# Design review: an antibody Fv against an alphaproteobacterial DNA-binding protein

A methionine stands out in the site examined here, a flexible, oily side chain directly after a helical run of lysine and arginines. It belongs to the target, a DNA-binding protein from Alphaproteobacteria, possibly represented by just one domain.

Target sequence: MLSEIIDTNELARRTGTGATTWAKRRMLGHPHTPPFVKLGRSVRYRWSDVEAWLESRQRNSTSEAA

Starting Fv: VH: QVQLQESGPGLVKPSETLSLTCTVSGGSISNDDYDWGWIRQPPGKGLEWIGSIDFEGFSNYNPSLKSRVTISVDTSKNQFSLKMNSMTAADTAVYYCAREAFYEIPRYPDKVTTFFDYWGQGTLVTVSS VL: QSALTQPPSVSGAPGQRVAISCTGSSAGVGLRYDVHWYQQLPRTAPKLLIYGTSTRPSGVPDRFSGSQSGTSASLVITGLQPEDEADYFCQSVDSSLKSDVFGTGTKVTVL

Here is the predicted structure of the unmutated complex.
């Protein structure tokens, strides 16, 4: 039932994109921001949601691959 | 050492579109540690941020200019560009490109602050008929 | 309009101390973010002088210092030298506009 919950530092480690970059994307409303939840001031990601998001982005972003 | 160099026409007619390019050397634009910005300065006046772009092409703009500004990036040429439509005499300024660094504020981990650590030399753009 | 207000000018004799304020407007853009400072010598591009409110990049003399309290930040130059005659700009983020914002600028004159 419970998917792994990670913070922005762990997201950065798994994706190869820096933690500060993810934070700036959230702040600016960047379209390439994975789903997240706020727990008070803390930002957390459900890893299964991030994986689904990455999968859908990969299928929809053929122009980025080209 | 990272270096930035603006290029483009120094004279633009009223109502026409300004197009400037910034060429980056000594470092790669394909880098998620930095964004890339345009700032302008009318003669004898202060600095105005126009907008910034990341290497993936996502941009954010000064709301007062947003309706007529487009910033783009070409990572294969290590360049980013500014287009500004409907130029008027009020748009006469020195235009700078700059590298935008950023970090999270320690007491507020969801708040990111930005600053410009390397600047181009600037290019004067005059709007005159 | 800039949300960050600076005095238009300050002056001092060589060796003296000058301070430049950078104040957030009452219209809602306060200094909720760190403040950065730039020095612009005549007819040159701005150069980063202080970032993170108080951090000097390599090569910036320690006679330049910055601080921040509430909605106001300050750049202090001690031991003022003739080459410090320049324009100085503060800069921060306005999170409501998702914008970088520069201060109005201060001309430092060395008497």
């Amino acid at each position: 039932m419970l998917s792994e919950i990670i913070d922005t530092n762990e997201l950065a480690r798994r994706t190869g994109t820096g933690a500060t970059t993810w934070a700036k994307r959230r702040m600016l409303g960047h379209p390439h921001t994975p789903p997240f939840v706020k727990l008070g001031r803390s930002v957390r990601y459900r890893w299964s949601d991030v994986e689904a998001w990455l999968e859908s982005r990969q299928r929809n972003s053929t122009s980025e691959a080209a | 050492q990272v270096q930035l160099q603006e290029s483009g026409p120094g004279l633009v007619k009223p109502s026409e579109t300004l197009s400037l390019t910034c060429t980056v050397s000594g470092g790669s634009i394909s880098n998620d540690d930095y964004d890339w910005g345009w700032i302008r300065q009318p003669p004898g006046k202060g600095l105005e941020w126009i907008g910034s772009i990341d290497f993936e092409g996502f941009s954010n703009y000064n709301p007062s200019l947003k309706s007529r500004v487009t910033i783009s990036v070409d990572t294969s040429k290590n360049q980013f560009s500014l287009k500004m439509n409907s130029m008027t005499a009020a748009d006469t300024a020195v235009y700078y490109c700059a590298r935008e660094a950023f970090y999270e504020i320690p007491r507020y981990p969801d708040k990111v602050t930005t600053f410009f650590d390397y600047w181009g030399q600037g290019t004067l753009v005059t709007v005159s008929s | 309009q800039s949300a960050l207000t600076q005095p238009p000018s300050v002056s001092g004799a060589p060796g003296q101390r000058v301070a430049i304020s950078c104040t957030g407007s009452s219209a809602g853009v306060g200094l909720r973010y760190d403040v950065h400072w730039y020095q612009q010598l005549p007819r040159t591009a701005p150069k980063l002088l202080i970032y993170g409110t108080s951090t000097r990049p390599s090569g910036v003399p320690d006679r330049f210092s910055g601080s921040q309290s509430g909605t106001s930040a300050s750049l202090v130059i001690t031991g003022l030298q003739p080459e410090d005659e320049a324009d100085y700009f503060c800069q921060s983020v306005d999170s409501s506009l998702k914008s970088d914002v520069f201060g109005t600028g201060t001309k430092v004159t060395v008497l």

Every structure and binding verdict below came from prediction, with nothing measured. HC and LC mark the binder's heavy and light chains, each numbered sequentially rather than by an antibody scheme. Each variant was built on and compared with the incumbent, the best design so far. The starting Fv had no reliable placement on the target.

## 1. LC V29→G

The LC V29→G variant was predicted to bind about as well as the incumbent. The glycine, in CDR-L1, made no lasting contact with the target, and the starting design offered no dependable contacts for comparison. The edit was set aside.

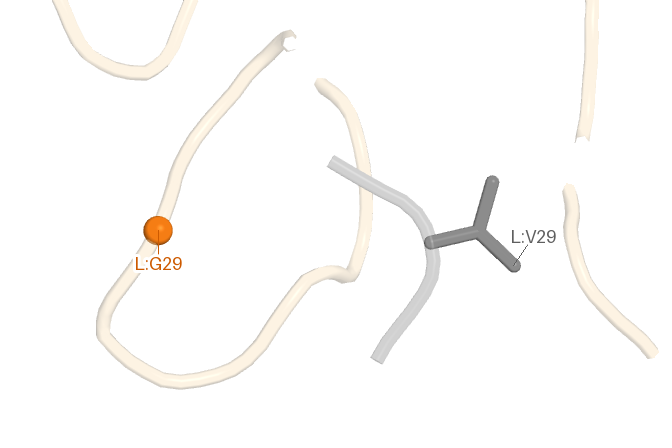
LC V29→G, with the old binder laid onto the new pose, the old side chain gray and the new orange; target residues, blue elsewhere, are too distant to appear. Only one of the repeated predictions is pictured each time, with dashes for its possible hydrogen bonds; the description keeps to bonds found in a majority of the models.

## 2. HC F58→L and HC V112→D

With HC F58→L and HC V112→D, predicted binding went down against the incumbent. CDR-H2 lost an aromatic ring, and CDR-H3 traded a hydrophobic side chain for a charge. Neither design docked convincingly, so contacts could not explain the loss. Both edits were dropped.

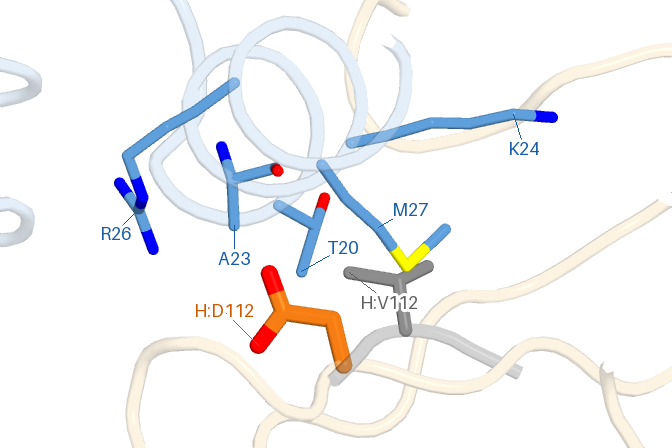
HC V112→D with target T20, A23, K24, R26 and M27.

## 3. LC V93→F

Provided LC V93→F was present, the binder's hold was expected to tighten. The Fv now took a definite pose, with the CDR-L3 phenylalanine resting against target M27 and L28. The larger ring probably covered this hydrophobic pair better than valine could. This variant became the incumbent.

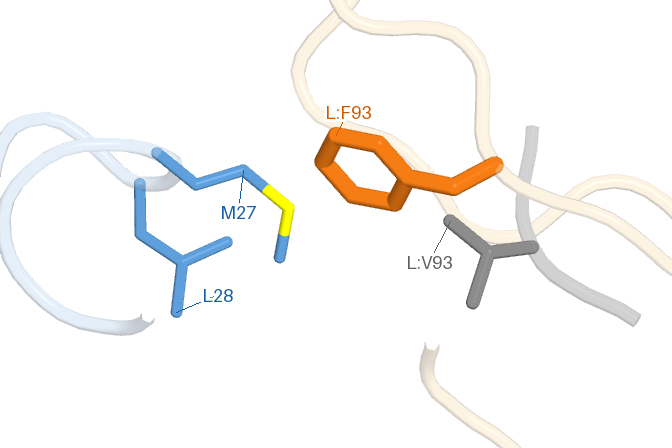
LC V93→F with target M27 and L28.

## 4. HC D32→E and HC E56→D

Binding was modelled for HC D32→E with HC E56→D, which together neither helped nor hurt. In CDR-H1, HC D32 had lain against target T21, made a backbone hydrogen bond to K24 and formed a salt bridge with R25. The longer glutamate only grazed target T17, G18, T21 and K24.

In CDR-H2, HC D56 preserved the glutamate's salt bridge to target R25 and hydrogen bond to H32. Keeping an acid on that arginine may have cushioned the change. Neither edit was kept.

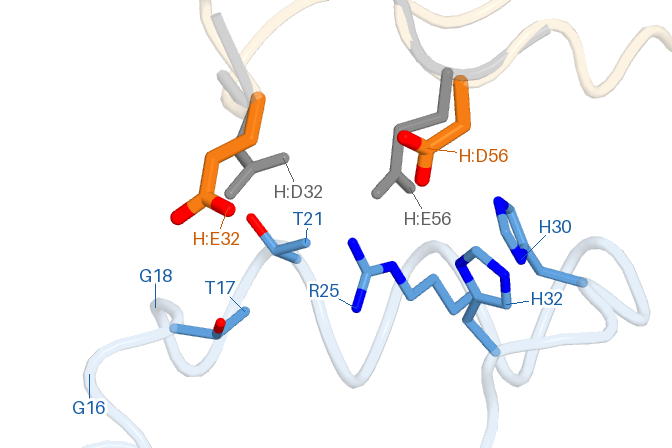
HC D32→E and HC E56→D with target residues including T17, T21, R25 and H32.

## 5. HC D32→L and HC D54→H

The variant carrying HC D32→L and HC D54→H was predicted to bind far less avidly than the incumbent. HC D32 had paired with target R25, and HC D54 had hydrogen-bonded to target H30. Without them, no trustworthy pose emerged. Removing two acids facing a basic surface plausibly weakened the attraction, though their shares could not be separated. Both aspartates stayed.

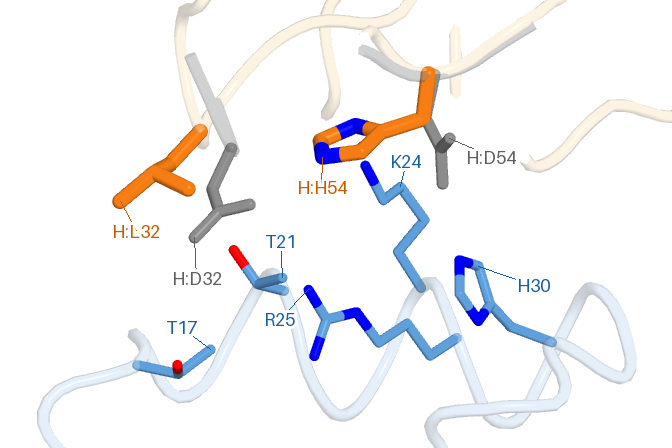
HC D32→L and HC D54→H, laid onto the earlier design's pose, with target T17, T21, K24, R25 and H30.

## 6. HC T114→Y

HC T114→Y sent computed binding down relative to the incumbent. The CDR-H3 threonine had only brushed target M27, and with tyrosine the Fv could no longer be placed reliably. There may have been too little room for a ring. Threonine was retained.

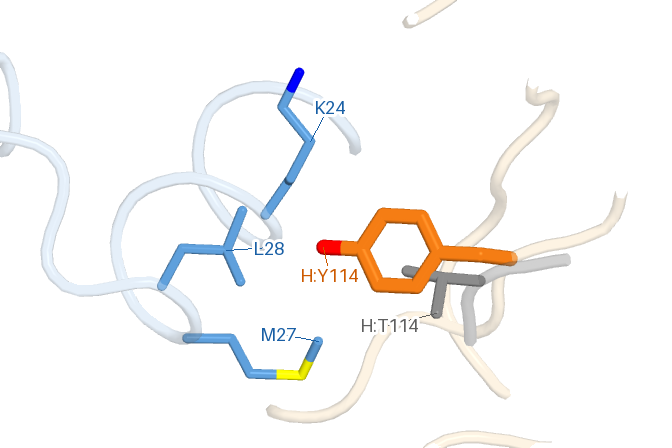
HC T114→Y with target K24, M27 and L28.

## 7. LC Y33→L

With LC Y33→L in place, the binder's grip was expected to stay about the same. The CDR-L1 tyrosine had leaned on target M27, whereas leucine made no consistent contact. That contact seemed dispensable, perhaps because LC F93 also covered the methionine. The incumbent stood.

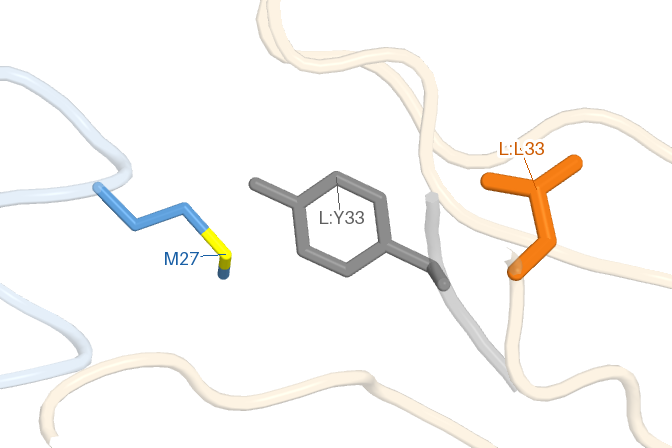
LC Y33→L with target M27.

## 8. HC D32→H and HC F102→E

Binding was computed for HC D32→H with HC F102→E, which hurt it badly. The pair removed an acid that had bridged to target R25 and a CDR-H3 ring that had pressed against target K24, and the pose became uncertain.

Glutamate might seem a natural partner for lysine, but much of a lysine is hydrocarbon, which a ring can cover. Either edit could have caused the loss, and both were discarded.

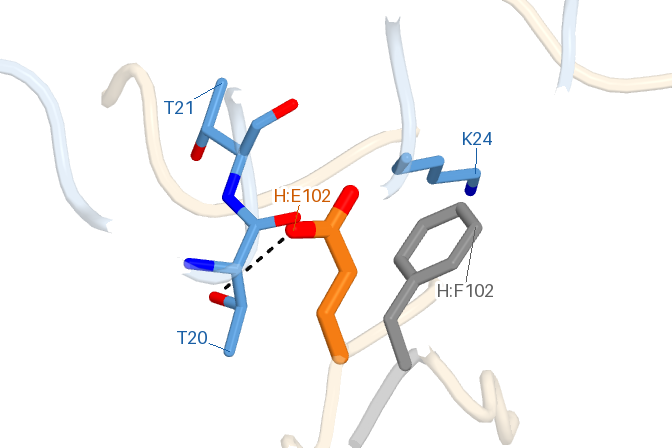
HC F102→E with target T20, T21 and K24.

## 9. HC F58→S

The HC F58→S variant was predicted to bind less avidly than the incumbent. Phenylalanine had covered H30 and P31 in a target loop. Serine still touched target H30 and hydrogen-bonded to H32, but lost the proline, and the pose shifted.

HC D32 exchanged its salt bridge with target R25 for a hydrogen bond to the backbone of target G18. HC D54 gave up its hydrogen bond to target H30 and paired with R25, HC E56 lost its bond to target H32, and HC E100 gained a salt bridge with target K24. The new polar contacts apparently did not repay the lost packing and bonds, so phenylalanine stayed.

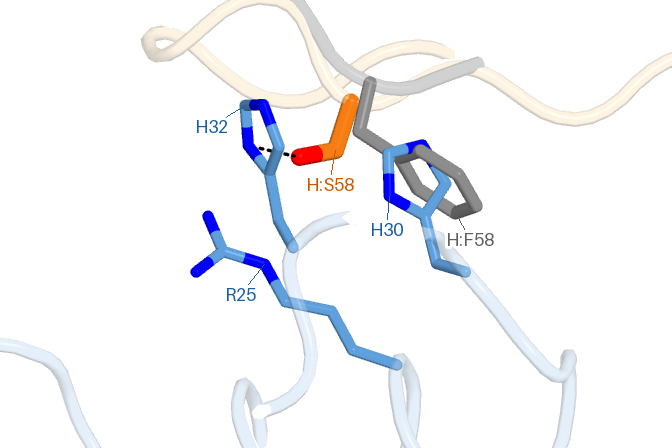
HC F58→S, with the old binder laid onto the new pose, and target R25, H30 and H32.

## 10. HC D35→E and LC K98→M

For HC D35→E with LC K98→M, modelled binding fell below the incumbent's. HC D35 had sat against target K24 in a salt bridge. LC K98 had hydrogen-bonded to the backbone of target M27 while lying along L28. The variant had no dependable pose. A longer acid may have fitted poorly, or methionine may have failed to replace the lysine's polar contact. Neither edit went forward.

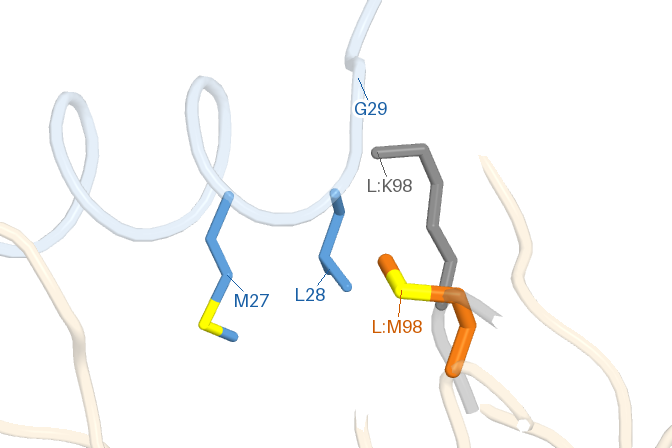
LC K98→M with target M27, L28 and G29.

## 11. HC E104→L

Given HC E104→L, the hold on the target was predicted to tighten. The CDR-H3 glutamate had scarcely reached target T20, but leucine settled against it, while HC V112 lost its own contact there. A nonpolar side chain probably suited the threonine's methyl group better than a carboxylate, which is costly to strip of water. The edit joined LC V93→F in the incumbent.

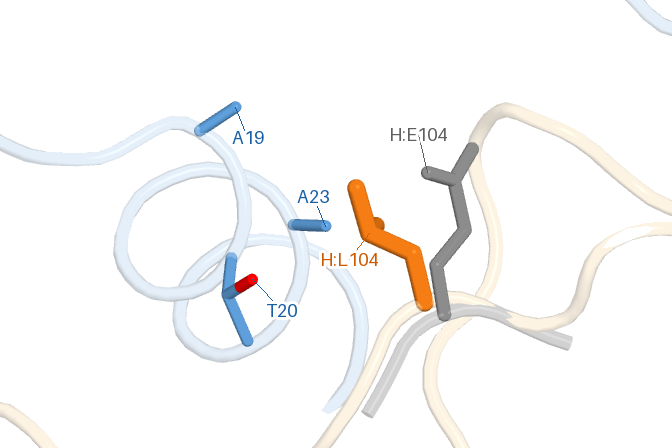
HC E104→L with target A19, T20 and A23.

## 12. HC F102→W

Binding was modelled for HC F102→W, which hurt it. Tryptophan lay against target K24, M27 and L28, just as phenylalanine had in the incumbent, so the contacts did not explain the decline. The variant was set aside.

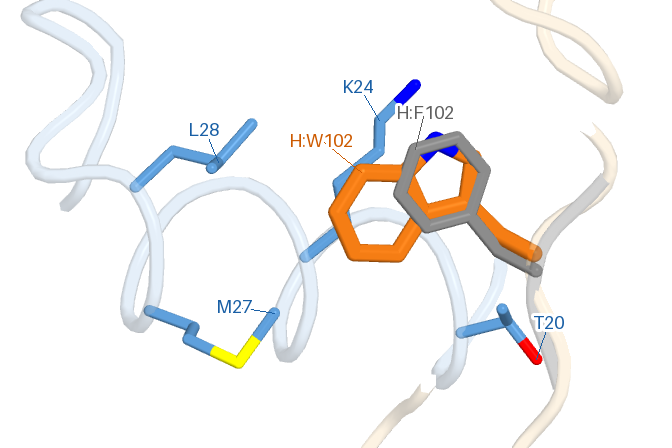
HC F102→W with target T20, K24, M27 and L28.

## 13. HC Y108→R and LC G30→E

The variant with HC Y108→R and LC G30→E was expected to bind about as well as the incumbent. The CDR-H3 tyrosine had rested on target R41, and its replacement brought a positive charge near that arginine. LC position 30 made no stable target contact before or after, while HC L104 gained packing against target A19. Any repulsion may have been offset or softened by solvent. Neither edit was adopted.

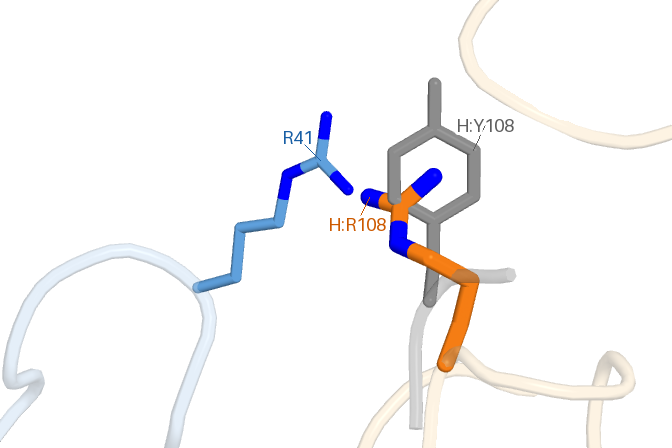
HC Y108→R with target R41.

## 14. HC A101→V and HC F102→W

With HC A101→V and HC F102→W, predicted binding rose above the incumbent's. Neither alanine nor valine at HC 101 engaged the target consistently. Tryptophan kept the packing against target K24 and L28, though not M27. Elsewhere, HC D35 gained packing against target K24 and HC L104 against target A19, while HC D32 lost its backbone hydrogen bond to target K24.

Because tryptophan alone had done worse on the same incumbent, valine made the difference, perhaps by shaping CDR-H3 to seat the larger ring. Valine was never tried alone. Both edits were carried forward.

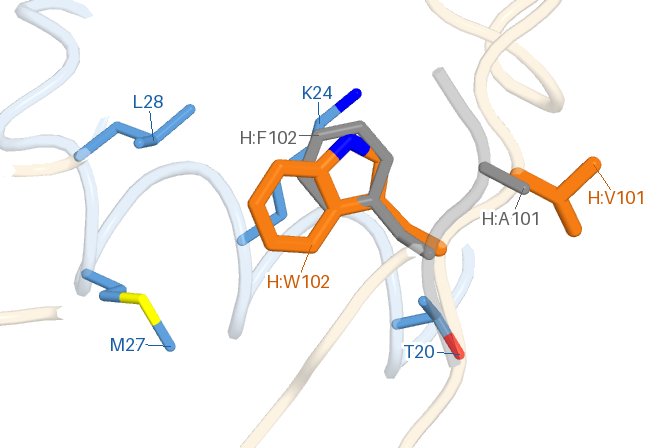
HC F102→W and HC A101→V with target T20, K24, M27 and L28.

## 15. HC E100→Q and LC V29→G

Provided HC E100→Q and LC V29→G were both present, the binder's hold was expected to tighten. Neither position made persistent target contact before or after, but HC E56 gained a hydrogen bond to target H30. The effect was presumably indirect, through loop shape or local charge. LC V29→G alone had made little difference in the starting Fv, but that background was too different to assign the credit to glutamine. Both edits were kept.

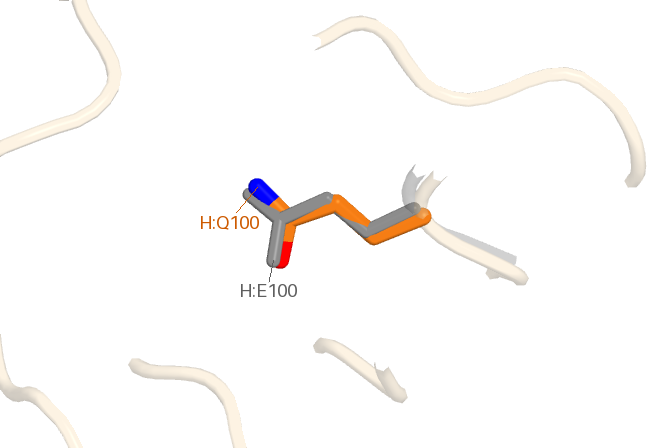
HC E100→Q, with no target residue near enough to be drawn.

## The resulting design

The best design combined HC E100→Q, A101→V, F102→W and E104→L with LC V29→G and V93→F. It was predicted to bind far better than the start, with moderate confidence in the modelled interface.

Final Fv: VH: QVQLQESGPGLVKPSETLSLTCTVSGGSISNDDYDWGWIRQPPGKGLEWIGSIDFEGFSNYNPSLKSRVTISVDTSKNQFSLKMNSMTAADTAVYYCARQVWYLIPRYPDKVTTFFDYWGQGTLVTVSS VL: QSALTQPPSVSGAPGQRVAISCTGSSAGGGLRYDVHWYQQLPRTAPKLLIYGTSTRPSGVPDRFSGSQSGTSASLVITGLQPEDEADYFCQSFDSSLKSDVFGTGTKVTVL

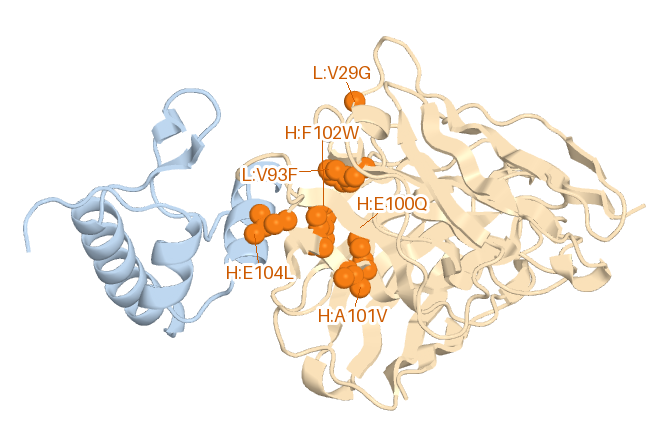
The whole final complex, with the target pale blue, the binder pale orange and side chains that differ from the start as orange spheres.

## What this target wants

The predictions favored hydrophobic cover along the target helix. Aromatic LC F93 and HC W102 met target M27, with the tryptophan also spanning K24 and L28. Aliphatic HC L104 covered target A19 and T20, and HC V112 covered target A23, K24 and M27. LC S95 and LC K98 edged this patch. Tryptophan at HC 102 was favored only alongside HC V101.

Around that patch, the models favored acids: HC D35 for target K24, HC E56 for target R25, H30 and H32, and HC D54 for target H30. HC D110, never edited, bridged to target R26 and also reached T8 and V43. HC 58 did better with a ring over target H30 and P31 than with serine.

The predictions argued against tyrosine at HC 114 and against the paired edits that put an acid at HC 102 or 112, stripped the acids from HC 32 and 54, or changed HC D35 and LC K98 together. Even on this basic site, they favored nonpolar side chains over the helix's hydrophobic surfaces, with acids placed where a charged or hydrogen-bonding partner was in reach.